The target is a bacterial 4-carboxymuconolactone decarboxylase: MVTRKEFSPRDRSLITITALISTASFEQLQYHMSKAKENGLTKDEVVEAITQLAFYVGWPKAWSAFSAAQEVYKED

The starting binder is a nanobody, numbered sequentially along its chain: EVQLVESGGGLVRAGGSLRLSCAASLRTSKSKINWVGWFRQDPGKEREFVAAISWKNDLTSYPDSVKGRFTISKDNARNAVYLQMNNLKPEDTAVYYCAVFAYSKRNGRIHIYWGQGTQVTVSS

Computed backbone of the complex, before any changes:
Amino acid sequence: MVTRKEFSPRDRSLITITALISTASFEQLQYHMSKAKENGLTKDEVVEAITQLAFYVGWPKAWSAFSAAQEVYKED
Amino acid sequence: EVQLVESGGGLVRAGGSLRLSCAASLRTSKSKINWVGWFRQDPGKEREFVAAISWKNDLTSYPDSVKGRFTISKDNARNAVYLQMNNLKPEDTAVYYCAVFAYSKRNGRIHIYWGQGTQVTVSS
């Protein structure tokens, strides 16, 4: 049973990839986005998250993050 | 599935204006444009973000270097995006690329498409 008092693995993964995008840590991003996928973060959710981030972290970082998502979710 | 056709580049004096166009052609109805951006690049330099528009909700984003001078707009019926560039400066000289992010919940595909580029040259 998943408790709602702490971050789920999914939520922790979302936080992690957000931080990596924000700091331009793209070498690590593909690995952690793969972990996010394993933890239940859907392609739709990743696309929406990156779209939201683009308006704060800038579109160059967002473009790099979309490229990672395209690779990680290419077989879905 | 998406072909991008850019136009509107050219030579203009500082202070002048140009309007770039990017028409997106969808070969199937399965792919939908999520958003469109314009980038620019000089040889030997990194590609620089210029403008983006969200296809559904018309959110726009610009870096400080062009804010107030450039305006991105779209025409949903024609799947076209425009970049109006006013008060052009020599530092705006670059090859301008449009880029399209297309995503469909039906097939789950994420596609990023780049145009071939159009040259903009601003002389002083």

All structures and binding effects here are computed predictions, and none has been measured.

The starting design has no reliable pose on the target, so the binder's W35 (CDR1) and T60 (CDR2) have no known partners. Is predicted binding stronger or weaker with W35V and T60F? Neither; it is about equal. V35 rests against the target's W59 and F60 grazes its F55, but these hydrophobic contacts bring no clear gain. The starting design remains the baseline.

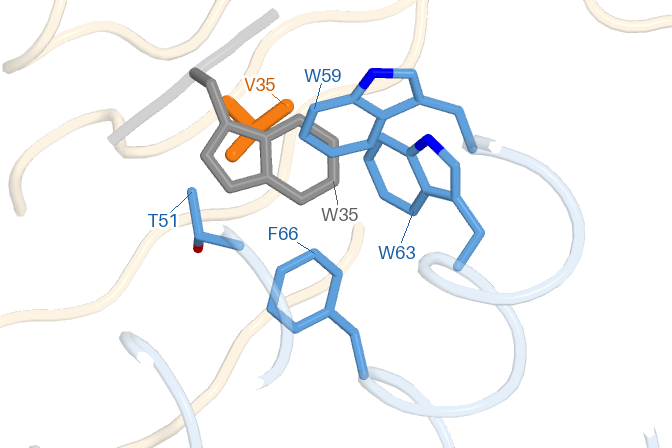
W35V near the target's T51, W59, W63 and F66, with the old side chain in gray, the new one in orange and target residues in blue. In every panel, a dashed line is a polar contact in that particular model; some don't hold up in repeat predictions, and the text doesn't count them.

Y103R replaces a CDR3 tyrosine, also without known partners, with a positively charged arginine. Does predicted binding go down? No, it goes up instead. R103 forms a salt bridge with the target's D44, which probably helps locate the loop and outweighs the repulsion from the target's nearby K43. This design becomes the baseline.

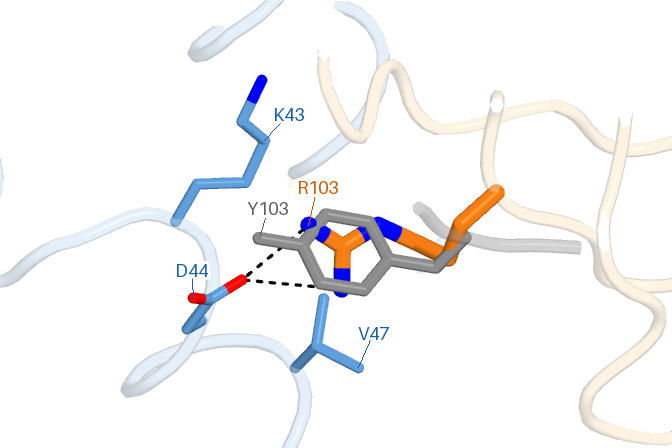
Y103R beside the target's K43, D44 and V47.

In this baseline, the binder's V36 brushes the target's W63, while F101 in CDR3 lies against V47, W63 and F66. Are V36P and F101G likely to strengthen binding? No, they probably weaken it a great deal, and the model can no longer place the binder. Glycine removes a whole aromatic ring from a hydrophobic patch, and proline can distort a strand, so either could be responsible.

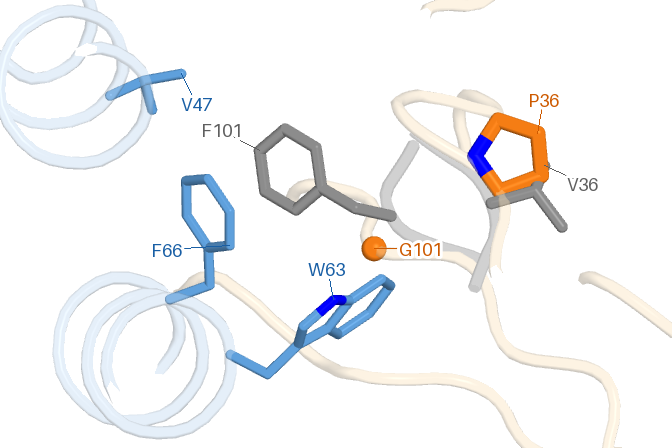
F101G and V36P laid onto the earlier design's pose, with the target's V47, W63 and F66.

The binder's W35 covers the target's T51, F55 and W59, R103 pairs with D44, and N107 makes a backbone hydrogen bond to K43. What's the call on W35Y, R103D and N107I: keep, cut or indifferent? Cut; predicted binding is far worse, with no dependable pose. Putting a negative charge where arginine met the negative D44 is a natural suspect, though the other mutations may contribute.

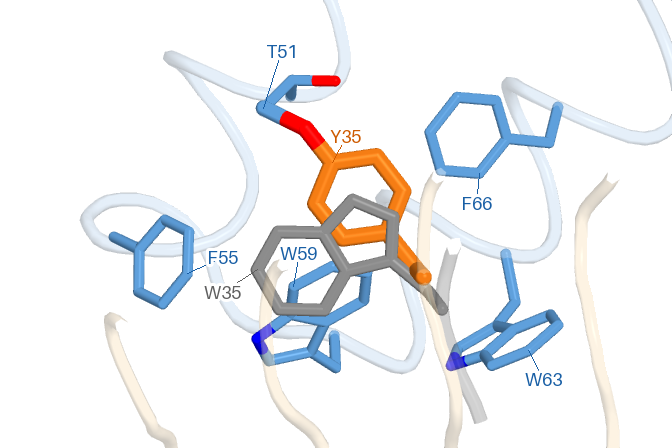
W35Y with the target's T51, F55, W59, W63 and F66.

W35I alone swaps the broad ring over the target's T51, F55 and W59 for a compact, branched side chain. Stronger or weaker? Much weaker, by prediction, and the pose becomes uncertain. In this baseline, isoleucine may leave too much of the tryptophan's space empty.

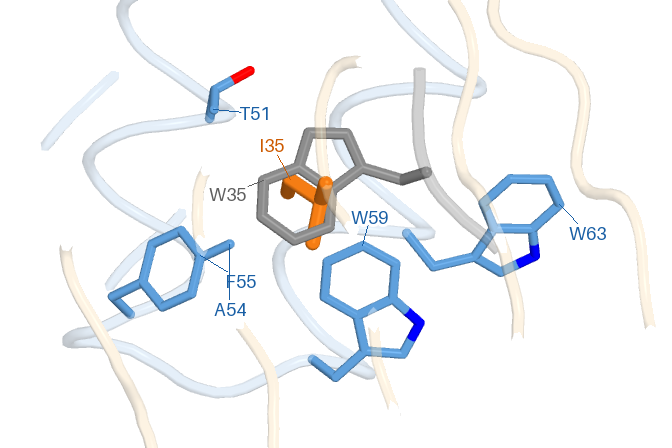
W35I with the target's T51, A54, F55, W59 and W63.

Now W35I comes with N34L and I112Q. The binder's N34 has no consistent partner, W35 still covers the target's T51, F55 and W59, and I112 in CDR3 touches W63, F66 and S67. Does modelled binding drop? No, it rises, and the binder shifts its pose. L34 meets the target's F66, I35 takes over the tryptophan's partners, and Q112 hydrogen-bonds to W59 while leaning on W63.

Elsewhere, the binder's F39 moves from the target's W63 to W59, its A52 and S54 reach F55, and its F49 leaves W59 and P60. Since W35I fared badly alone, it apparently needs one or both companions, perhaps to reach a pose that suits a smaller side chain. All three mutations enter the baseline.

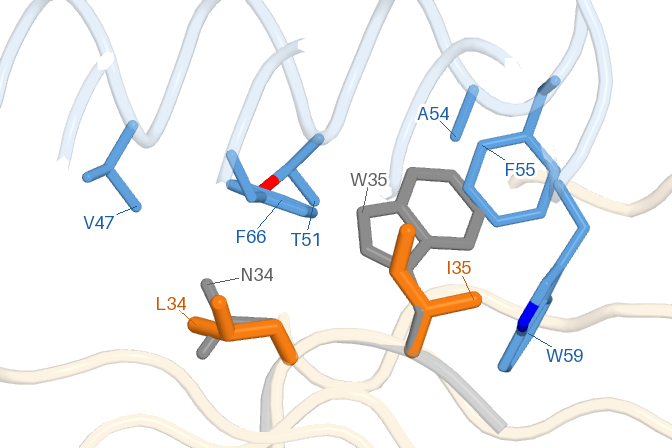
W35I and N34L, with the old binder laid onto the new pose, near the target's V47, T51, A54, F55, W59 and F66.

I53A, N107F and R109H alter binder residues at the fringe of the interface: I53 skims the target's F55, N107 its K43 and D76, and R109 its K43 and Q70. Are they likely to help? No, binding is predicted to weaken. A53 and F107 stay marginal, H109 settles against the target's Q70, and the binder's A52 gains contact with W59. The contacts don't explain the decline, and the baseline stands.

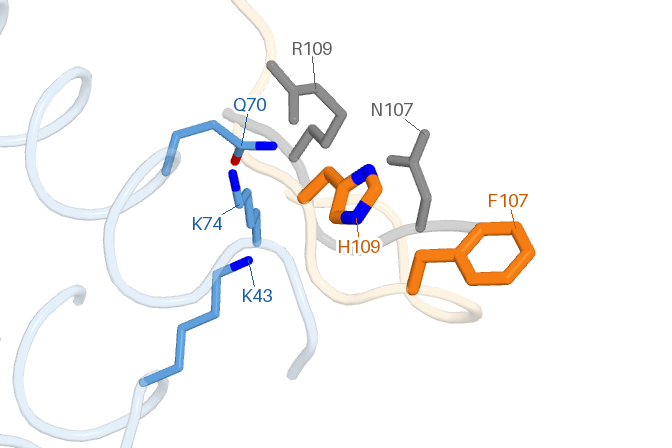
R109H and N107F near the target's K43, Q70 and K74.

The binder's F101 now nestles among the target's W59, W63 and F66, and H111 lightly touches W63. Should we keep F101W and H111M, cut them, or shrug? Cut them; computed binding falls sharply. W101 retains the same partners, but M111 finds no stable one, and the target's W59 loses both its contact with the binder's A99 and its hydrogen bond to Q112. The larger ring may push these neighbors away, although H111M could share the blame.

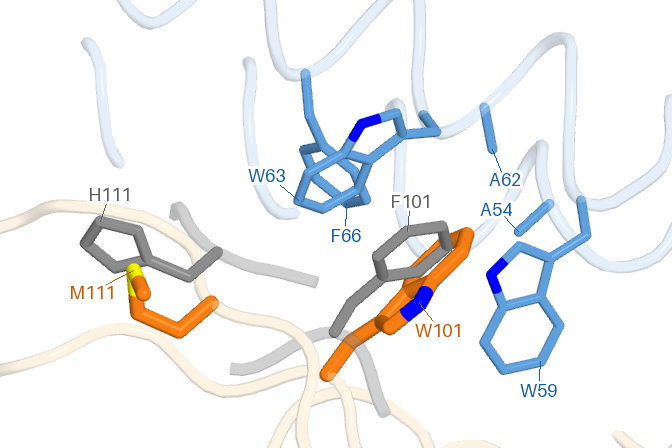
F101W and H111M with the target's A54, W59, A62, W63 and F66.

A52V adds two methyl groups to a CDR2 alanine that sits against the target's F55. Which word fits its predicted binding, stronger or weaker? Weaker, by a wide margin, with no trustworthy pose. The fit here is probably too close for a branched side chain, even a hydrophobic one.

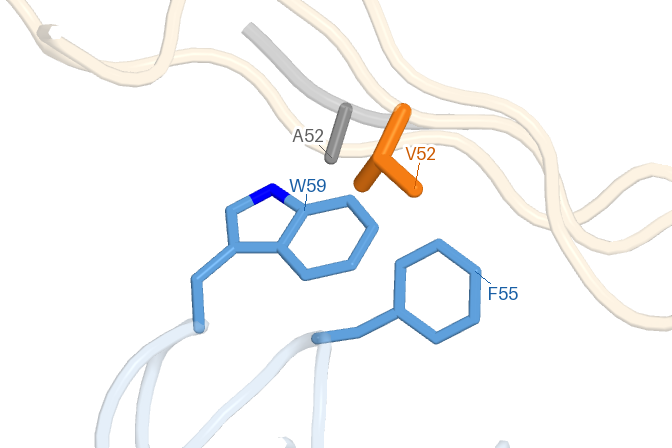
A52V beside the target's F55 and W59.

F101W, K105R and I110V all fall in CDR3. F101 contacts the target's W59, W63 and F66, K105 has no regular partner, and I110 touches V47, F66 and Q70, with a backbone hydrogen bond to Q70. Does predicted binding go down? Yes, it does. W101 keeps only the target's W63, V110 keeps only F66, and R105 stays unengaged. The binder's F49 and A52 gain contact with W59, but the hydrogen bonds from G108 to K43 and Q112 to W59 disappear. Both designs with W101 lose that W59 bond, hinting that the bigger ring unsettles the loop.

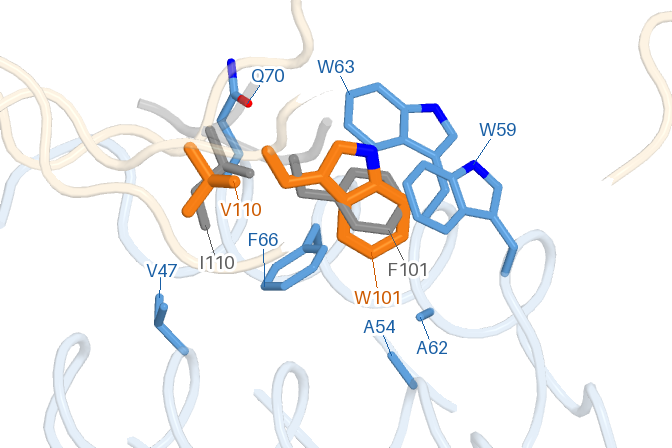
I110V and F101W with the target's V47, A54, W59, A62, W63, F66 and Q70.

L34E puts a negative charge in place of the CDR1 leucine that leans on the target's F66. Is it likely to strengthen binding? No, the prediction is far weaker, and the binder has no settled position. Glutamate is costly to strip of water against an aromatic ring, and the target's nearby E48 may repel it too.

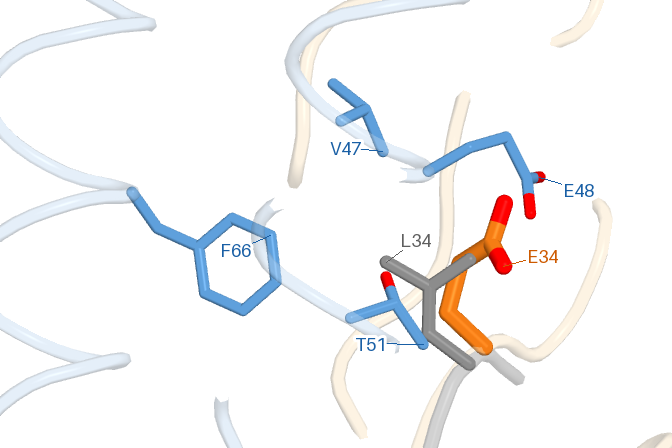
L34E near the target's V47, E48, T51 and F66.

I110V trims the binder residue touching the target's V47, F66 and Q70, while Q112L replaces the glutamine that hydrogen-bonds to W59 and rests on W63. Keep, cut or indifferent? Cut; modelled binding is much worse. V110 holds V47, F66 and the backbone bond to Q70, though it no longer nestles against Q70. L112 still touches W63 but cannot make the bond to W59, and the binder's G108 loses its bond to K43. The missing glutamine is a plausible cause, but this pair cannot establish that.

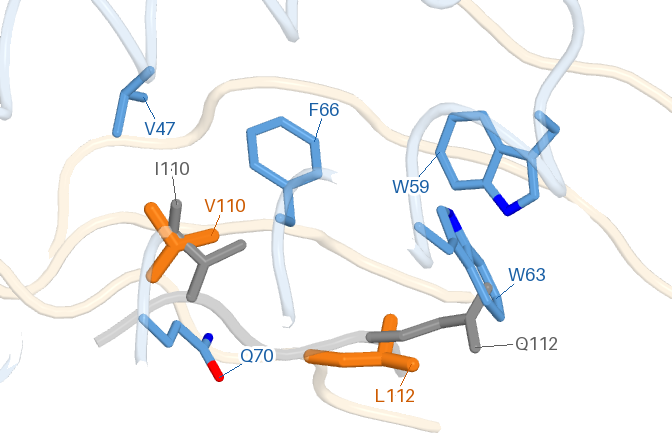
I110V and Q112L with the target's V47, W59, W63, F66 and Q70.

I35F returns an aromatic ring to the binder position facing the target's T51, F55 and W59. Does binding come out stronger or weaker? Far weaker in the model, which finds no convincing pose. Tryptophan fitted here before the binder shifted, so the likely problem is that the current arrangement suits isoleucine's shape better than a flat ring.

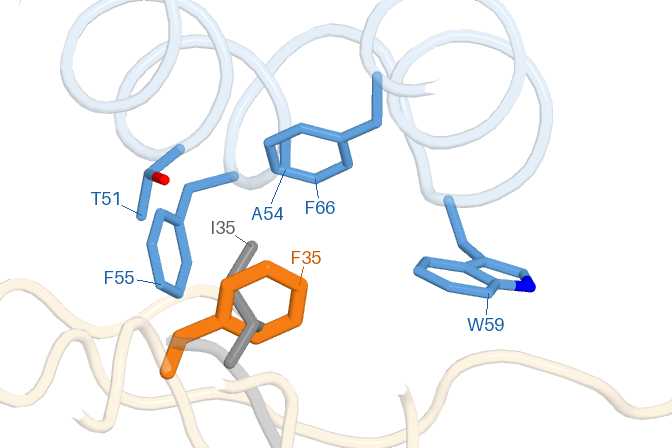
I35F with the target's T51, A54, F55, W59 and F66.

Next come I35V, V100K and F101V. The binder's I35 meets the target's T51, F55 and W59, V100 just reaches W59, and F101 contacts W59, W63 and F66. Does computed binding fall? Yes, steeply, and the pose is lost. Shrinking two central hydrophobic residues while adding a charge nearby could undo the fit in several ways.

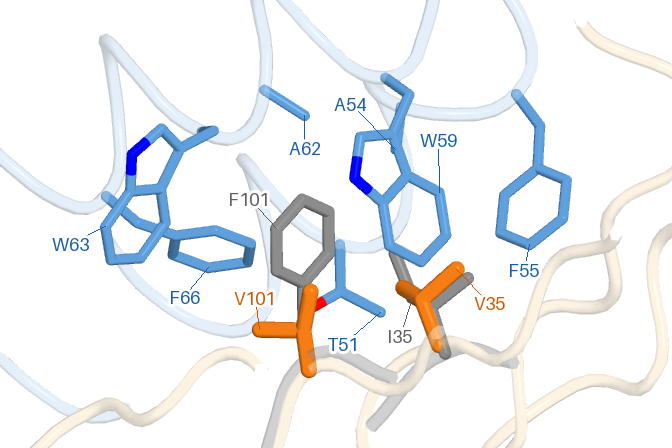
I35V and F101V laid onto the earlier design's pose, with the target's T51, A54, F55, W59, A62, W63 and F66.

Q112Y puts a tyrosine where the binder's glutamine bonds to the target's W59 and touches W63. Is that likely to improve binding? No, it probably weakens it greatly. Y112 keeps W63 but makes no hydrogen bond to W59. The binder's L34 also loses F66, while its F49 and A52 gain W59. Together with the Q112L design, this suggests that hydrophobic contact with W63 cannot replace a well-placed amide.

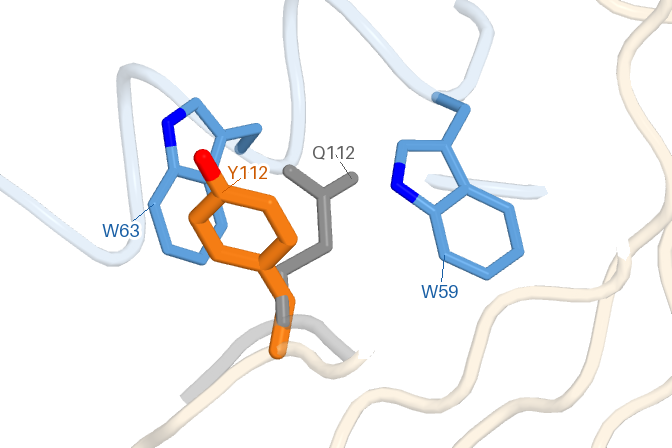
Q112Y beside the target's W59 and W63.

V36I and A52T enlarge two binder residues: V36, which grazes the target's W59, and A52, which lies against F55. What's the call? Cut; predicted binding worsens badly. I36 remains peripheral, and T52 touches both F55 and W59, so the contacts alone don't account for the loss. Threonine branches just as valine does, which fits the idea that position 52 has little spare room, though V36I may matter too.

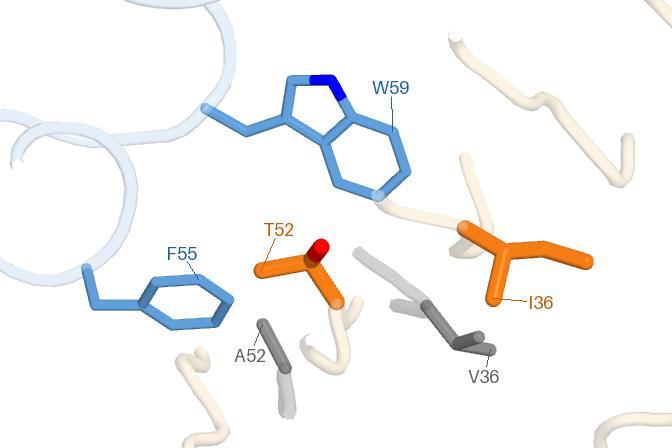
A52T and V36I near the target's F55 and W59.

G37T and A99F add bulk around the target's W59, which the binder's G37 brushes and A99 sits against. Stronger or weaker? Predicted binding is much weaker, and no reliable pose remains. These small residues probably leave a hollow for the target's tryptophan, and either replacement could fill it.

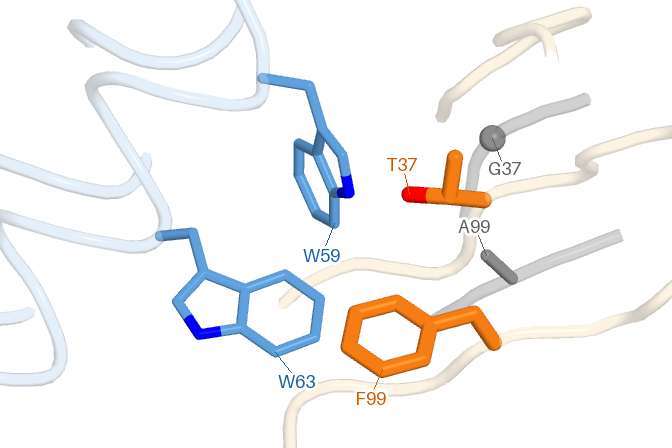
A99F and G37T near the target's W59 and W63.

K32R changes a CDR1 residue with no lasting target contact. It comes with I110V, at the binder position that touches the target's V47, F66 and Q70 and bonds to Q70 through its backbone. Does predicted binding go down? No, it goes up. R32 still has no steady partner, and V110 keeps V47, F66 and the backbone bond while easing off Q70 otherwise. The backbone hydrogen bond to the target's K43 passes from the binder's G108 to N107.

The loop may sit a little more comfortably, but the contacts don't clearly explain the gain, and neither mutation is tested alone. The result does suggest that the earlier losses with I110V owed much to its companions. Both mutations join the baseline.

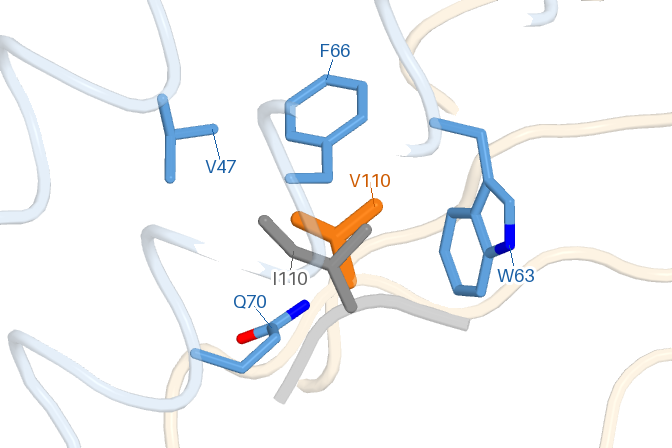
I110V with the target's V47, W63, F66 and Q70.

The binder's G37 skims the target's W59, S54 rests on F55, and F101 fits among W59, A62, W63 and F66. Are G37D, S54I and F101Y likely to strengthen binding? No, they are predicted to weaken it severely, leaving the pose undetermined. A charge beside W59, extra bulk against F55 and a hydroxyl in a hydrophobic pocket are all plausible causes.

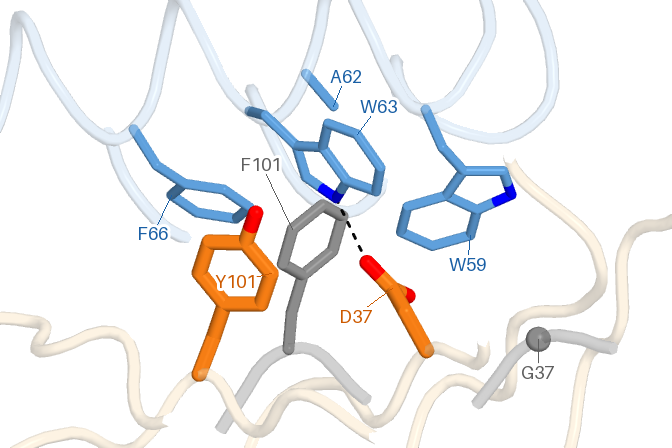
F101Y and G37D with the target's W59, A62, W63 and F66.

The best design overall carries K32R, N34L, W35I, Y103R, I110V and I112Q. Its interface is modelled with confidence, and its predicted binding is far better than the starting design's.

Its sequence is: EVQLVESGGGLVRAGGSLRLSCAASLRTSKSRILIVGWFRQDPGKEREFVAAISWKNDLTSYPDSVKGRFTISKDNARNAVYLQMNNLKPEDTAVYYCAVFARSKRNGRVHQYWGQGTQVTVSS

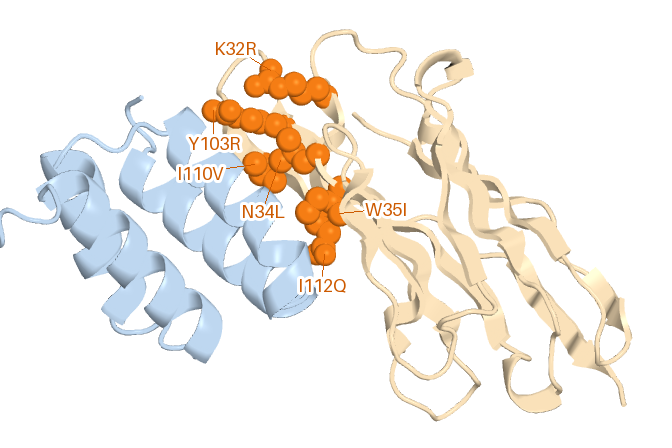
The whole final complex, with the target in pale blue, the binder in pale orange and side chains that differ from the start as orange spheres.

Against this target, the predictions favor a closely fitted hydrophobic surface over the helical face bearing F55, W59, W63 and F66. On the binder, that means leucine at 34 for the target's F66, isoleucine at 35 for T51, F55 and W59, phenylalanine at 101 among the aromatic rings, and a compact aliphatic residue at 110 for V47 and F66. The binder's F39 and L59 complete the cover over the target's W59 and F55, respectively. Small residues appear to suit binder positions 37, 52, 54 and 99, though only 52 is tested by itself.

Around that core, the predictions favor specific polar partners: arginine at 103 for the target's D44, glutamine at 112 to hydrogen-bond with W59, and a CDR3 backbone that can reach K43 and Q70. They argue against a negative charge at binder position 34, and probably 103, against branching at 52, against an aromatic ring at 35 in the final pose, and against replacing Q112 with a bulkier or purely hydrophobic residue. Every design that changes F101 also fares worse, although always alongside other mutations, so phenylalanine is the best-supported choice there.